Start with one arginine. It lies on a strand of our target, a bacterial YdhG-like domain-containing protein, and brings a positive charge to a site rich in tyrosines. Facing it is a nanobody.

Here is the target: MADDSDVTAFLATVPDAQRRADAERLCELAAEVTGAPPALWSGSIIGFGSHHYRYESGREGDTPAIGFSPRKAALVLYYLPDDESLRARLGSHTTGKGCVYVKRLADVDEEVLGELIRAAFQTRNVT

And here is the starting binder: QVQLVESGGGLVQPGGRLRLSCAASGFTYDPHDMQWYRQSPGTERELVAAINIILGTTDYGDSVKGRFTISRDNAKTTVYLEMNSLKPEDTATYYCSADTEEKTYWGRGTQVTVSS

Computed backbone of the complex, before any changes:
Amino acid sequence: MADDSDVTAFLATVPDAQRRADAERLCELAAEVTGAPPALWSGSIIGFGSHHYRYESGREGDTPAIGFSPRKAALVLYYLPDDESLRARLGSHTTGKGCVYVKRLADVDEEVLGELIRAAFQTRNVT
Amino acid sequence: QVQLVESGGGLVQPGGRLRLSCAASGFTYDPHDMQWYRQSPGTERELVAAINIILGTTDYGDSVKGRFTISRDNAKTTVYLEMNSLKPEDTATYYCSADTEEKTYWGRGTQVTVSS
Repeated sequence: MADDSDVTAFLATVPDAQRRADAERLCELAAEVTGAPPALWSGSIIGFGSHHYRYESGREGDTPAIGFSPRKAALVLYYLPDDESLRARLGSHTTGKGCVYVKRLADVDEEVLGELIRAAFQTRNVT
Repeated sequence: QVQLVESGGGLVQPGGRLRLSCAASGFTYDPHDMQWYRQSPGTERELVAAINIILGTTDYGDSVKGRFTISRDNAKTTVYLEMNSLKPEDTATYYCSADTEEKTYWGRGTQVTVSS
């Protein structure tokens, strides 16, 4: 687990023990494959790296390069790439707009998930 | 082709409430952010609220914090602005906007008038 005390405190608040253990493992996996420490975004999103945006309107800001949130119904992973080949090999999941939903980490291939996370990070992270 | 359609504006008394909707369609890829802006005659357009479409995180202009709430309906790519405790100074044309990596899109606006 990375050293962010806010992330550690947030994970401790996840009431379902299974969801909490999966979130802790996912945090470790993402830290390993990205090489970035976890950070807590907006109180409930565990993020890795940073993605800076600037729009034609002049609006700008930051998001995590990749992130996830342990929710009641699922782990929600943000910004995973739209790679059909990798997603077909991932295991049990559903999709939403910019999101991948995983009920149990045991239901997915962690090596494939790591590849998806690494690819998203490499594309999105601003060094 | 991209369309942003605002609705829900109207005339309301001070202290009242309104809910604006912005229906977005025609994007090949979903926008990163959507916003509400407002403009009164003779003033510059000002940011009212913004939402990150993927993360759901929000930001607000100082004059509306605590009174207005931006939200989204993921199923329809619709963004809402719930306006409470309305004041005469909230009178303006309210515009929906959407930011993509390439371009910012704007709706045609909906009028909100707060008057006794």

Numbering is sequential along each chain, without an antibody scheme. Every structure and effect I describe is a model's prediction, plausible but never measured.

At the outset, the binder's Asp33 and Asp99 form salt bridges with that arginine, the target's Arg59. The binder's Ile54 and Leu55 rest against the target's Tyr79, and its Asp30 pairs with the target's Lys97. Each step edits the best design so far, which I call the incumbent.

Against the incumbent, Asp33→Asn + Ile54→Phe likely loses on binding, by a wide margin. In CDR1, Asp33 supplies a charge for the target's Arg59, which asparagine lacks. In CDR2, Ile54 fits against the target's Tyr79 and Gly98, where a ring may be too bulky. The model cannot place this variant reliably, and either edit could be responsible.

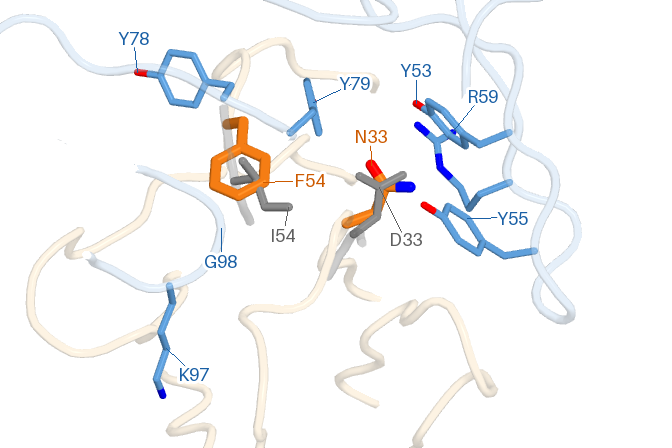
Ile54→Phe and Asp33→Asn near the target's Arg59, Tyr79 and Gly98, with old side chains gray, new ones orange and target residues blue. Here and below, any dashes link polar atoms that lie close in one sampled model; the text goes by what most predictions agree on, which may be fewer bonds.

In the Thr57→Tyr variant, predicted recognition of the target is poorer than in the incumbent. This CDR2 threonine only grazes the target's Ser42 and Ile45. A tyrosine could reach further, but no dependable complex emerges to show where it goes.

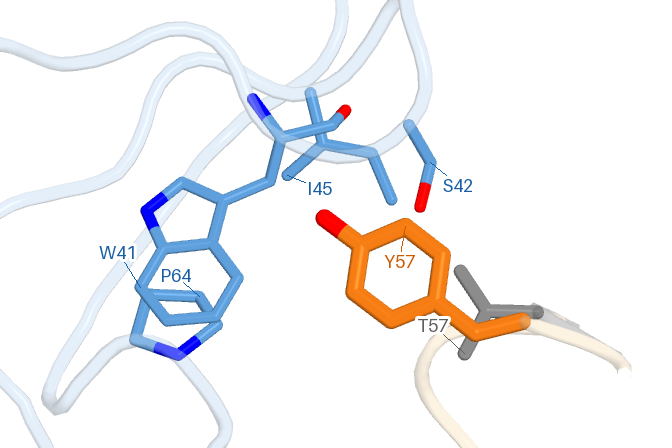
Thr57→Tyr, laid onto the earlier pose, beside the target's Ser42 and Ile45.

Next, His32→Phe + Thr104→Arg versus the incumbent: a large predicted advantage to the incumbent. His32, in CDR1, hydrogen-bonds to the target's Tyr55, while Thr104, in CDR3, hydrogen-bonds to its Glu56 and Ser57. Both replacements are bigger, and phenylalanine has no polar group, but with the pose uncertain we cannot divide the blame.

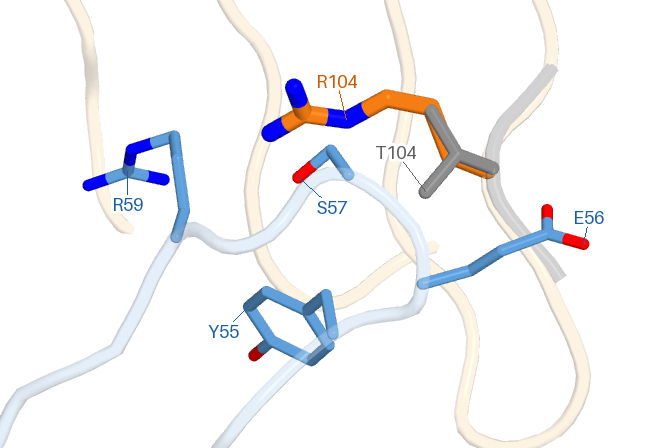
Thr104→Arg, laid onto the earlier pose, near the target's Glu56, Ser57 and Arg59.

Introduced into the binder, Asp99→Phe gives a predicted affinity that is severely compromised. This CDR3 aspartate leans on the target's Tyr55, hydrogen-bonds to Ser57 and pairs with Arg59. Phenylalanine can supply neither polar interaction, which may be why no convincing pose is found.

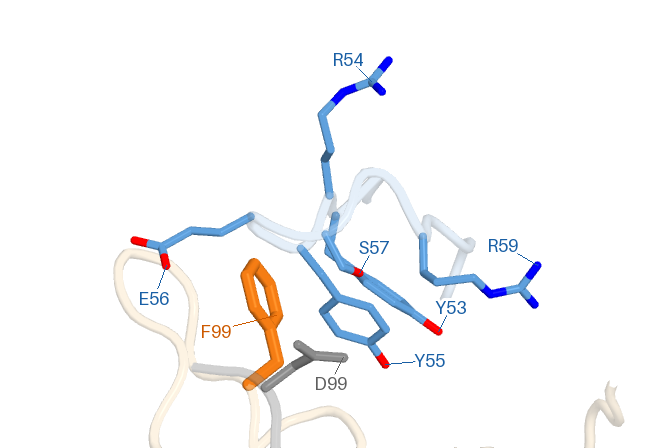
Asp99→Phe near the target's Tyr55, Ser57 and Arg59.

The Leu55→Arg + Asp99→Glu variant is expected to bind the target far worse. The binder's Leu55 nestles among the target's Ile45, Thr63, Tyr78 and Tyr79, an unpromising place for a charge. Glutamate at 99 keeps the acid but lengthens its reach. The pose is unresolved, and the two effects cannot be separated.

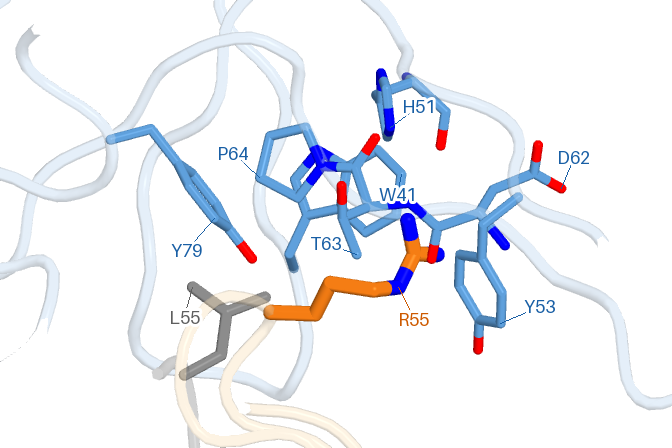
Leu55→Arg, laid onto the earlier pose, near the target's Trp41, Thr63 and Tyr79.

His32→Gly: a better binder, by prediction. The histidine packs against the target's Tyr55 and hydrogen-bonds to it, whereas glycine hardly reaches it. Lost contacts do not explain a gain, but perhaps the extra room or flexibility lets CDR1 settle more comfortably. Gly32 is carried forward.

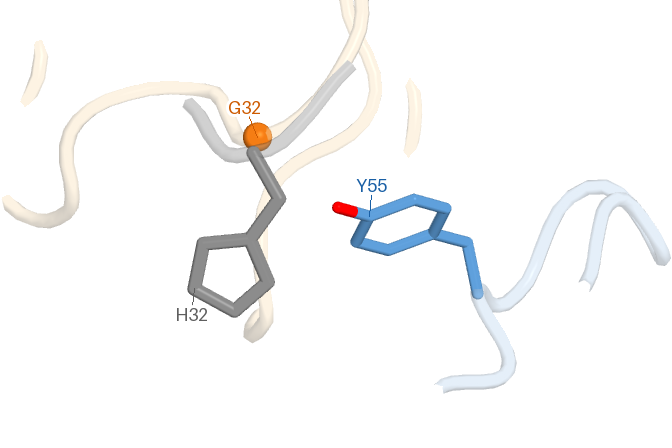
His32→Gly beside the target's Tyr55.

Against this new incumbent, Lys103→Tyr likely loses on binding. Either side chain at this CDR3 position merely brushes the target's Glu56, although only lysine complements its charge. Further away, the binder's Leu55 shifts from the target's Tyr78 and Tyr79 toward Trp41, Ser42 and Pro64. The contacts offer no clear cause.

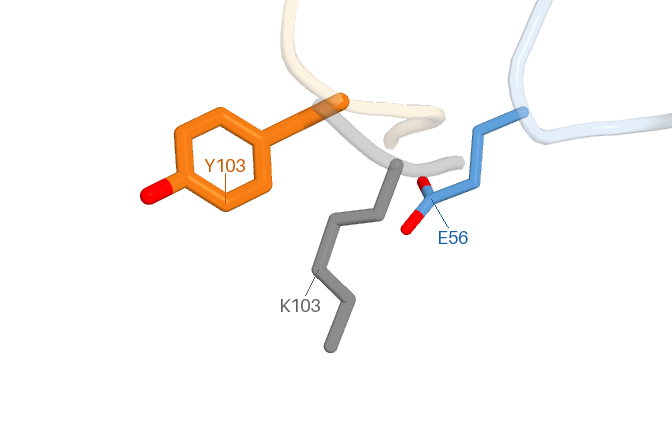
Lys103→Tyr beside the target's Glu56.

With Gly32→Ile, modelled recognition of the target is poorer than in the incumbent. Isoleucine adds packing against the target's Tyr53 and Tyr55, and the binder's Asp33 gains a hydrogen bond to that same Tyr55. So more contact need not help. As with histidine, a side chain here may crowd or stiffen the loop.

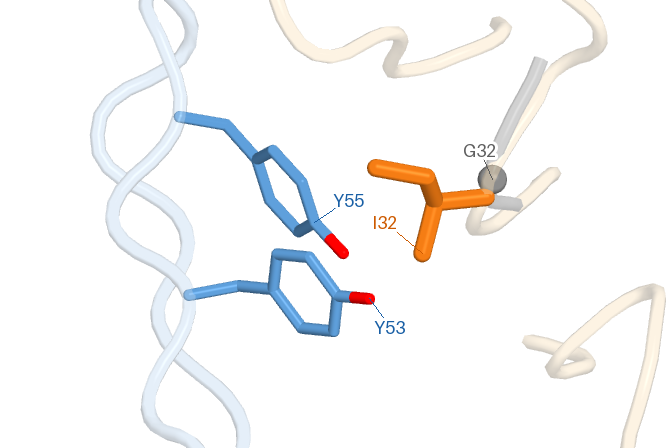
Gly32→Ile beside the target's Tyr53 and Tyr55.

Now Ile54→Lys versus the incumbent: on predicted binding, advantage to the incumbent. Lysine keeps isoleucine's contacts with the target's Tyr79 and Gly98 and extends to Tyr78 and Cys99. Yet it finds no acidic partner, and partly burying an unpaired charge probably costs more than the packing returns.

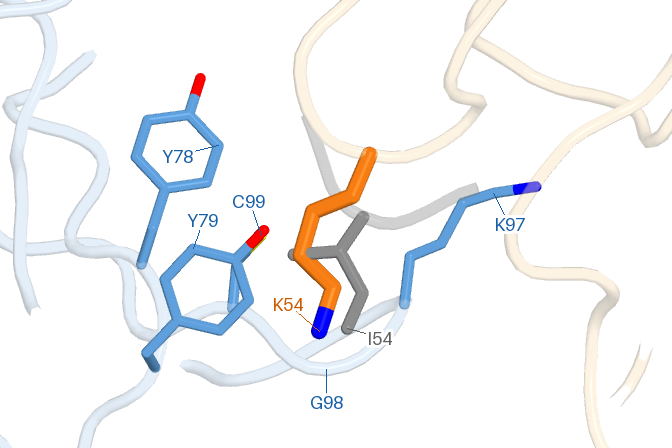
Ile54→Lys among the target's Tyr78, Tyr79, Gly98 and Cys99.

Introduced into the present incumbent, Thr57→Tyr gives a computed affinity that is improved. Where threonine scarcely meets the target, tyrosine lies against its Ser42 and hydrogen-bonds to that residue's backbone. The interface also rearranges: the binder's Leu55 trades the target's Ile45 and Tyr78 for Trp41, and the binder's Tyr29 and Asn52 gain hydrogen bonds to the target's Asp82 and Tyr53, respectively.

Remember that this very edit lost earlier. The only difference is glycine at binder position 32, which may permit the rearrangement. Tyr57 joins the incumbent.

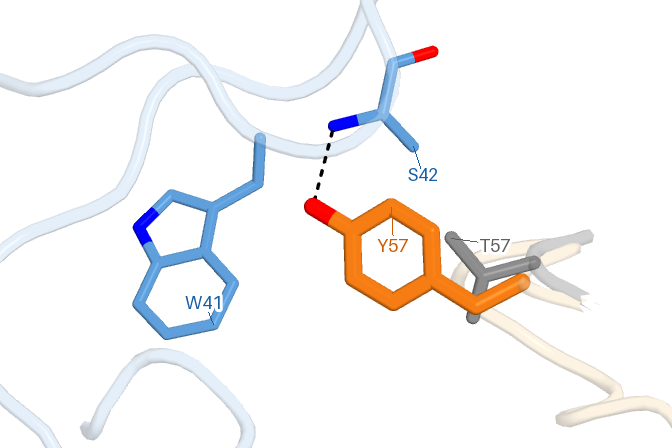
Thr57→Tyr near the target's Trp41 and Ser42, with the old binder laid onto the new pose.

The Leu55→Arg variant, this time with no accompanying edit, is predicted to bind far worse. The binder's leucine now sits against the target's Trp41, Thr63 and Pro64, with a backbone hydrogen bond to Ser42. Arginine yields no trustworthy pose, suggesting that this largely nonpolar patch rejects a long, charged side chain.

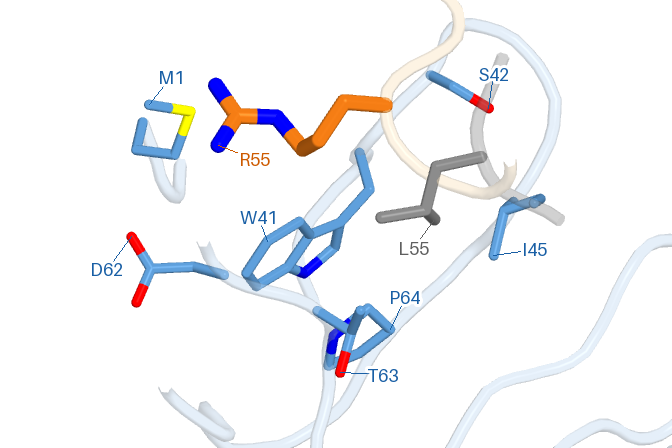
Leu55→Arg near the target's Trp41, Ser42, Thr63 and Pro64.

Thr100→Phe: a much worse binder in the model. This CDR3 threonine makes only glancing contact with the target's Tyr55, so there is little direct interaction to lose. The ring might disturb the loop, but the variant's placement is too uncertain to say.

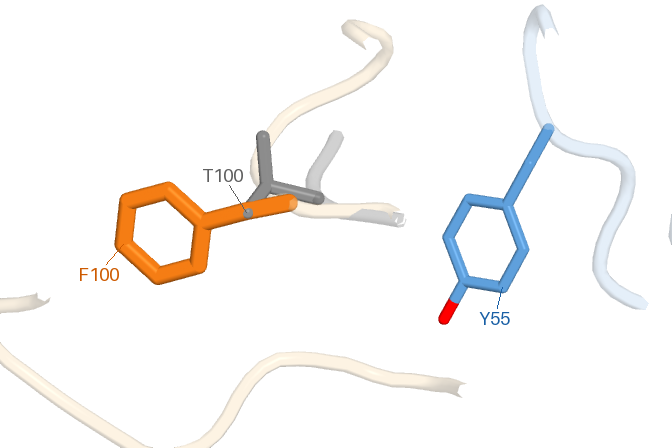
Thr100→Phe, laid onto the earlier pose, beside the target's Tyr55.

Against the incumbent, Asp99→Pro likely loses heavily on binding. Proline preserves the packing on the target's Tyr55 but gives up the hydrogen bond to Ser57. In CDR1, hydrogen bonds from Tyr29 to the target's Asp82 and from Asp33 to its Tyr53 also disappear. Taken with the phenylalanine result, this suggests that position 99 needs its polar group, though proline may also distort the backbone.

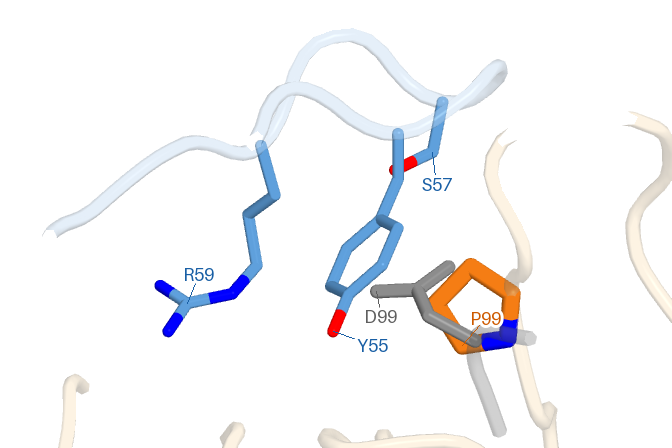
Asp99→Pro near the target's Tyr55, Ser57 and Arg59.

In the Asp30→Leu + Asp33→Glu variant, predicted recognition of the target is improved over the incumbent. Asp30 by now only packs on the target's Lys97, without a salt bridge; leucine keeps that packing and adds a backbone-to-backbone hydrogen bond. Glu33 retains the salt bridge to the target's Arg59 and the hydrogen bond to Tyr53, and its longer chain rests on Arg59 instead of Tyr55. Either edit could account for the gain, and both go forward.

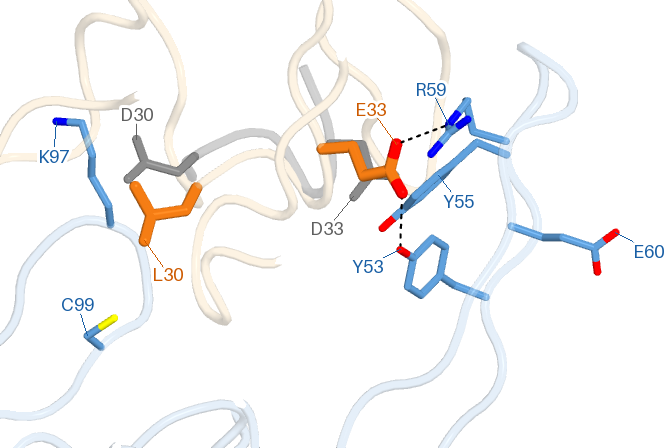
Asp33→Glu and Asp30→Leu near the target's Tyr53, Arg59 and Lys97.

Take Tyr57→Met versus the incumbent: the predicted advantage goes to the incumbent. Methionine packs against the target's Ser42 and Ile45 but lacks tyrosine's hydrogen bond to the Ser42 backbone. The binder's Leu55 returns to the target's Ile45 and Tyr78, while CDR1 loses its hydrogen bonds to the target's Asp82 and Lys97. The tyrosine seems to help hold the whole arrangement.

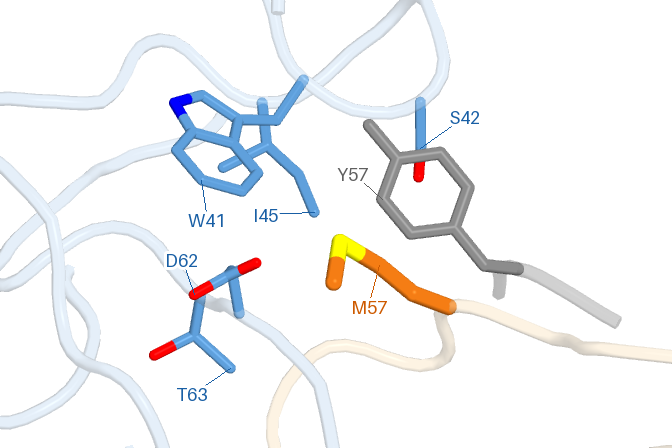
Tyr57→Met near the target's Trp41, Ser42 and Ile45.

Introduced into CDR1, Tyr29→Asp leaves the modelled affinity roughly conserved. The tyrosine hydrogen-bonds to the target's Asp82 and lies on Lys97 and Gly98. Aspartate gives this up and puts a like charge near Asp82, although the binder's Leu30 picks up the Gly98 contact. The tie is not well explained by these contacts, and the incumbent keeps Tyr29.

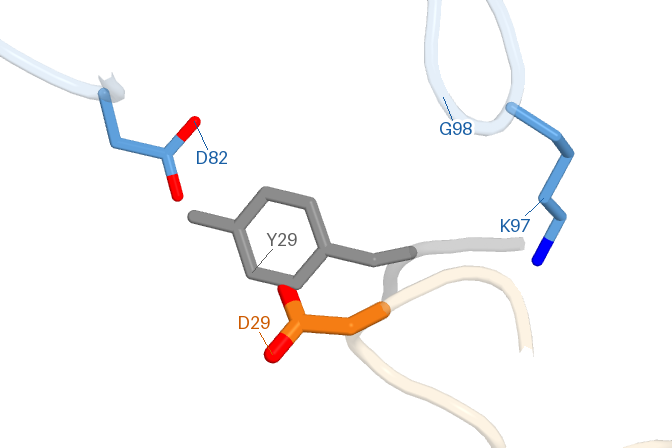
Tyr29→Asp near the target's Asp82, Lys97 and Gly98.

The Leu55→Phe + Glu101→Tyr variant is expected to bind the target worse. Phenylalanine covers leucine's patch and spreads to the target's Ile45 and Tyr79, but the backbone hydrogen bond to Ser42 goes. In CDR3, Glu101 is almost out of contact, whereas Tyr101 hydrogen-bonds to the target's His51 and packs on its Tyr53 and Tyr55. The added bulk may fit poorly, though we cannot tell at which position.

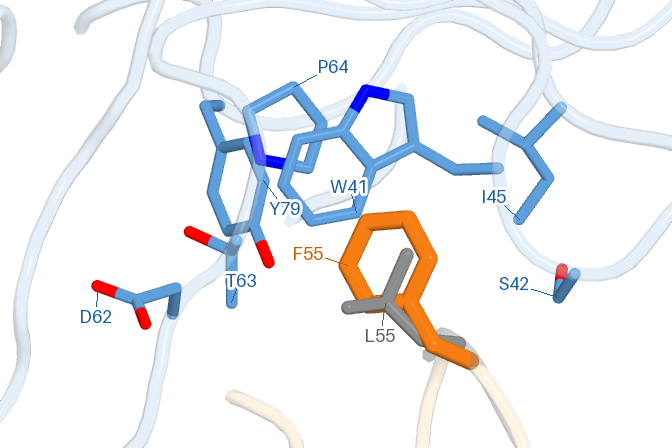
Leu55→Phe among the target's Trp41, Ile45, Thr63, Pro64 and Tyr79.

Asp59→Glu + Thr104→Ile: by prediction, a far worse binder. At binder position 59, in CDR2, either acid pairs with the target's Arg59. Isoleucine at 104 packs on the target's Glu56 but loses threonine's hydrogen bonds to Glu56 and Ser57. The binder's Asp99 gains bonds to their backbone, while its Glu33 lets go of the target's Tyr53. Losing the threonine is a plausible cause, but neither edit is tested alone.

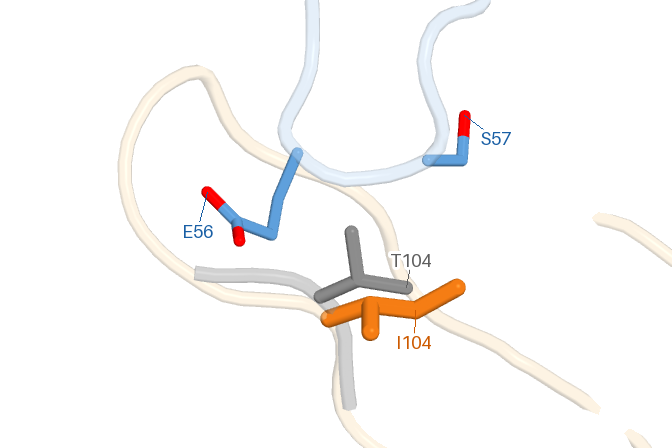
Thr104→Ile beside the target's Glu56 and Ser57.

That leaves the overall best design, carrying Asp30→Leu + His32→Gly + Asp33→Glu + Thr57→Tyr. It is predicted to bind far better than the starting nanobody, and the model is confident of its interface.

Here is its sequence: QVQLVESGGGLVQPGGRLRLSCAASGFTYLPGEMQWYRQSPGTERELVAAINIILGYTDYGDSVKGRFTISRDNAKTTVYLEMNSLKPEDTATYYCSADTEEKTYWGRGTQVTVSS

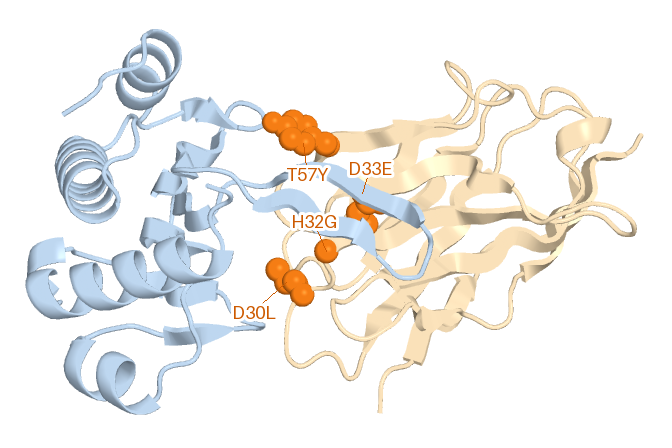
The whole final complex, with the target pale blue, the binder pale orange and side chains that differ from the start as orange spheres.

So what does this target want? Around its Arg59, the predictions favor acids, with the binder's Glu33 and Asp59 forming salt bridges and Glu33 also bonding to the target's Tyr53. Along the target's Tyr55, Glu56 and Ser57, they favor small polar side chains: Asp99 and, on weaker evidence, Thr104.

In CDR2, they favor aliphatic residues of moderate size, Ile54 against the target's Tyr78 and Tyr79, and Leu55 against its Trp41, Thr63 and Pro64. At binder position 57 they favor a tyrosine that bonds to the target's Ser42 backbone, a benefit seen only with glycine at binder position 32. Leu30 is accommodated against the target's Lys97, while binder position 29 appears tolerant.

They argue against positive charges at binder positions 54 and 55, nonpolar replacements for Asp99, bulk at 32, and aromatic rings at 100 or 103. Above all, they favor side chains that fit together, because several variants add contacts and are still predicted to bind worse.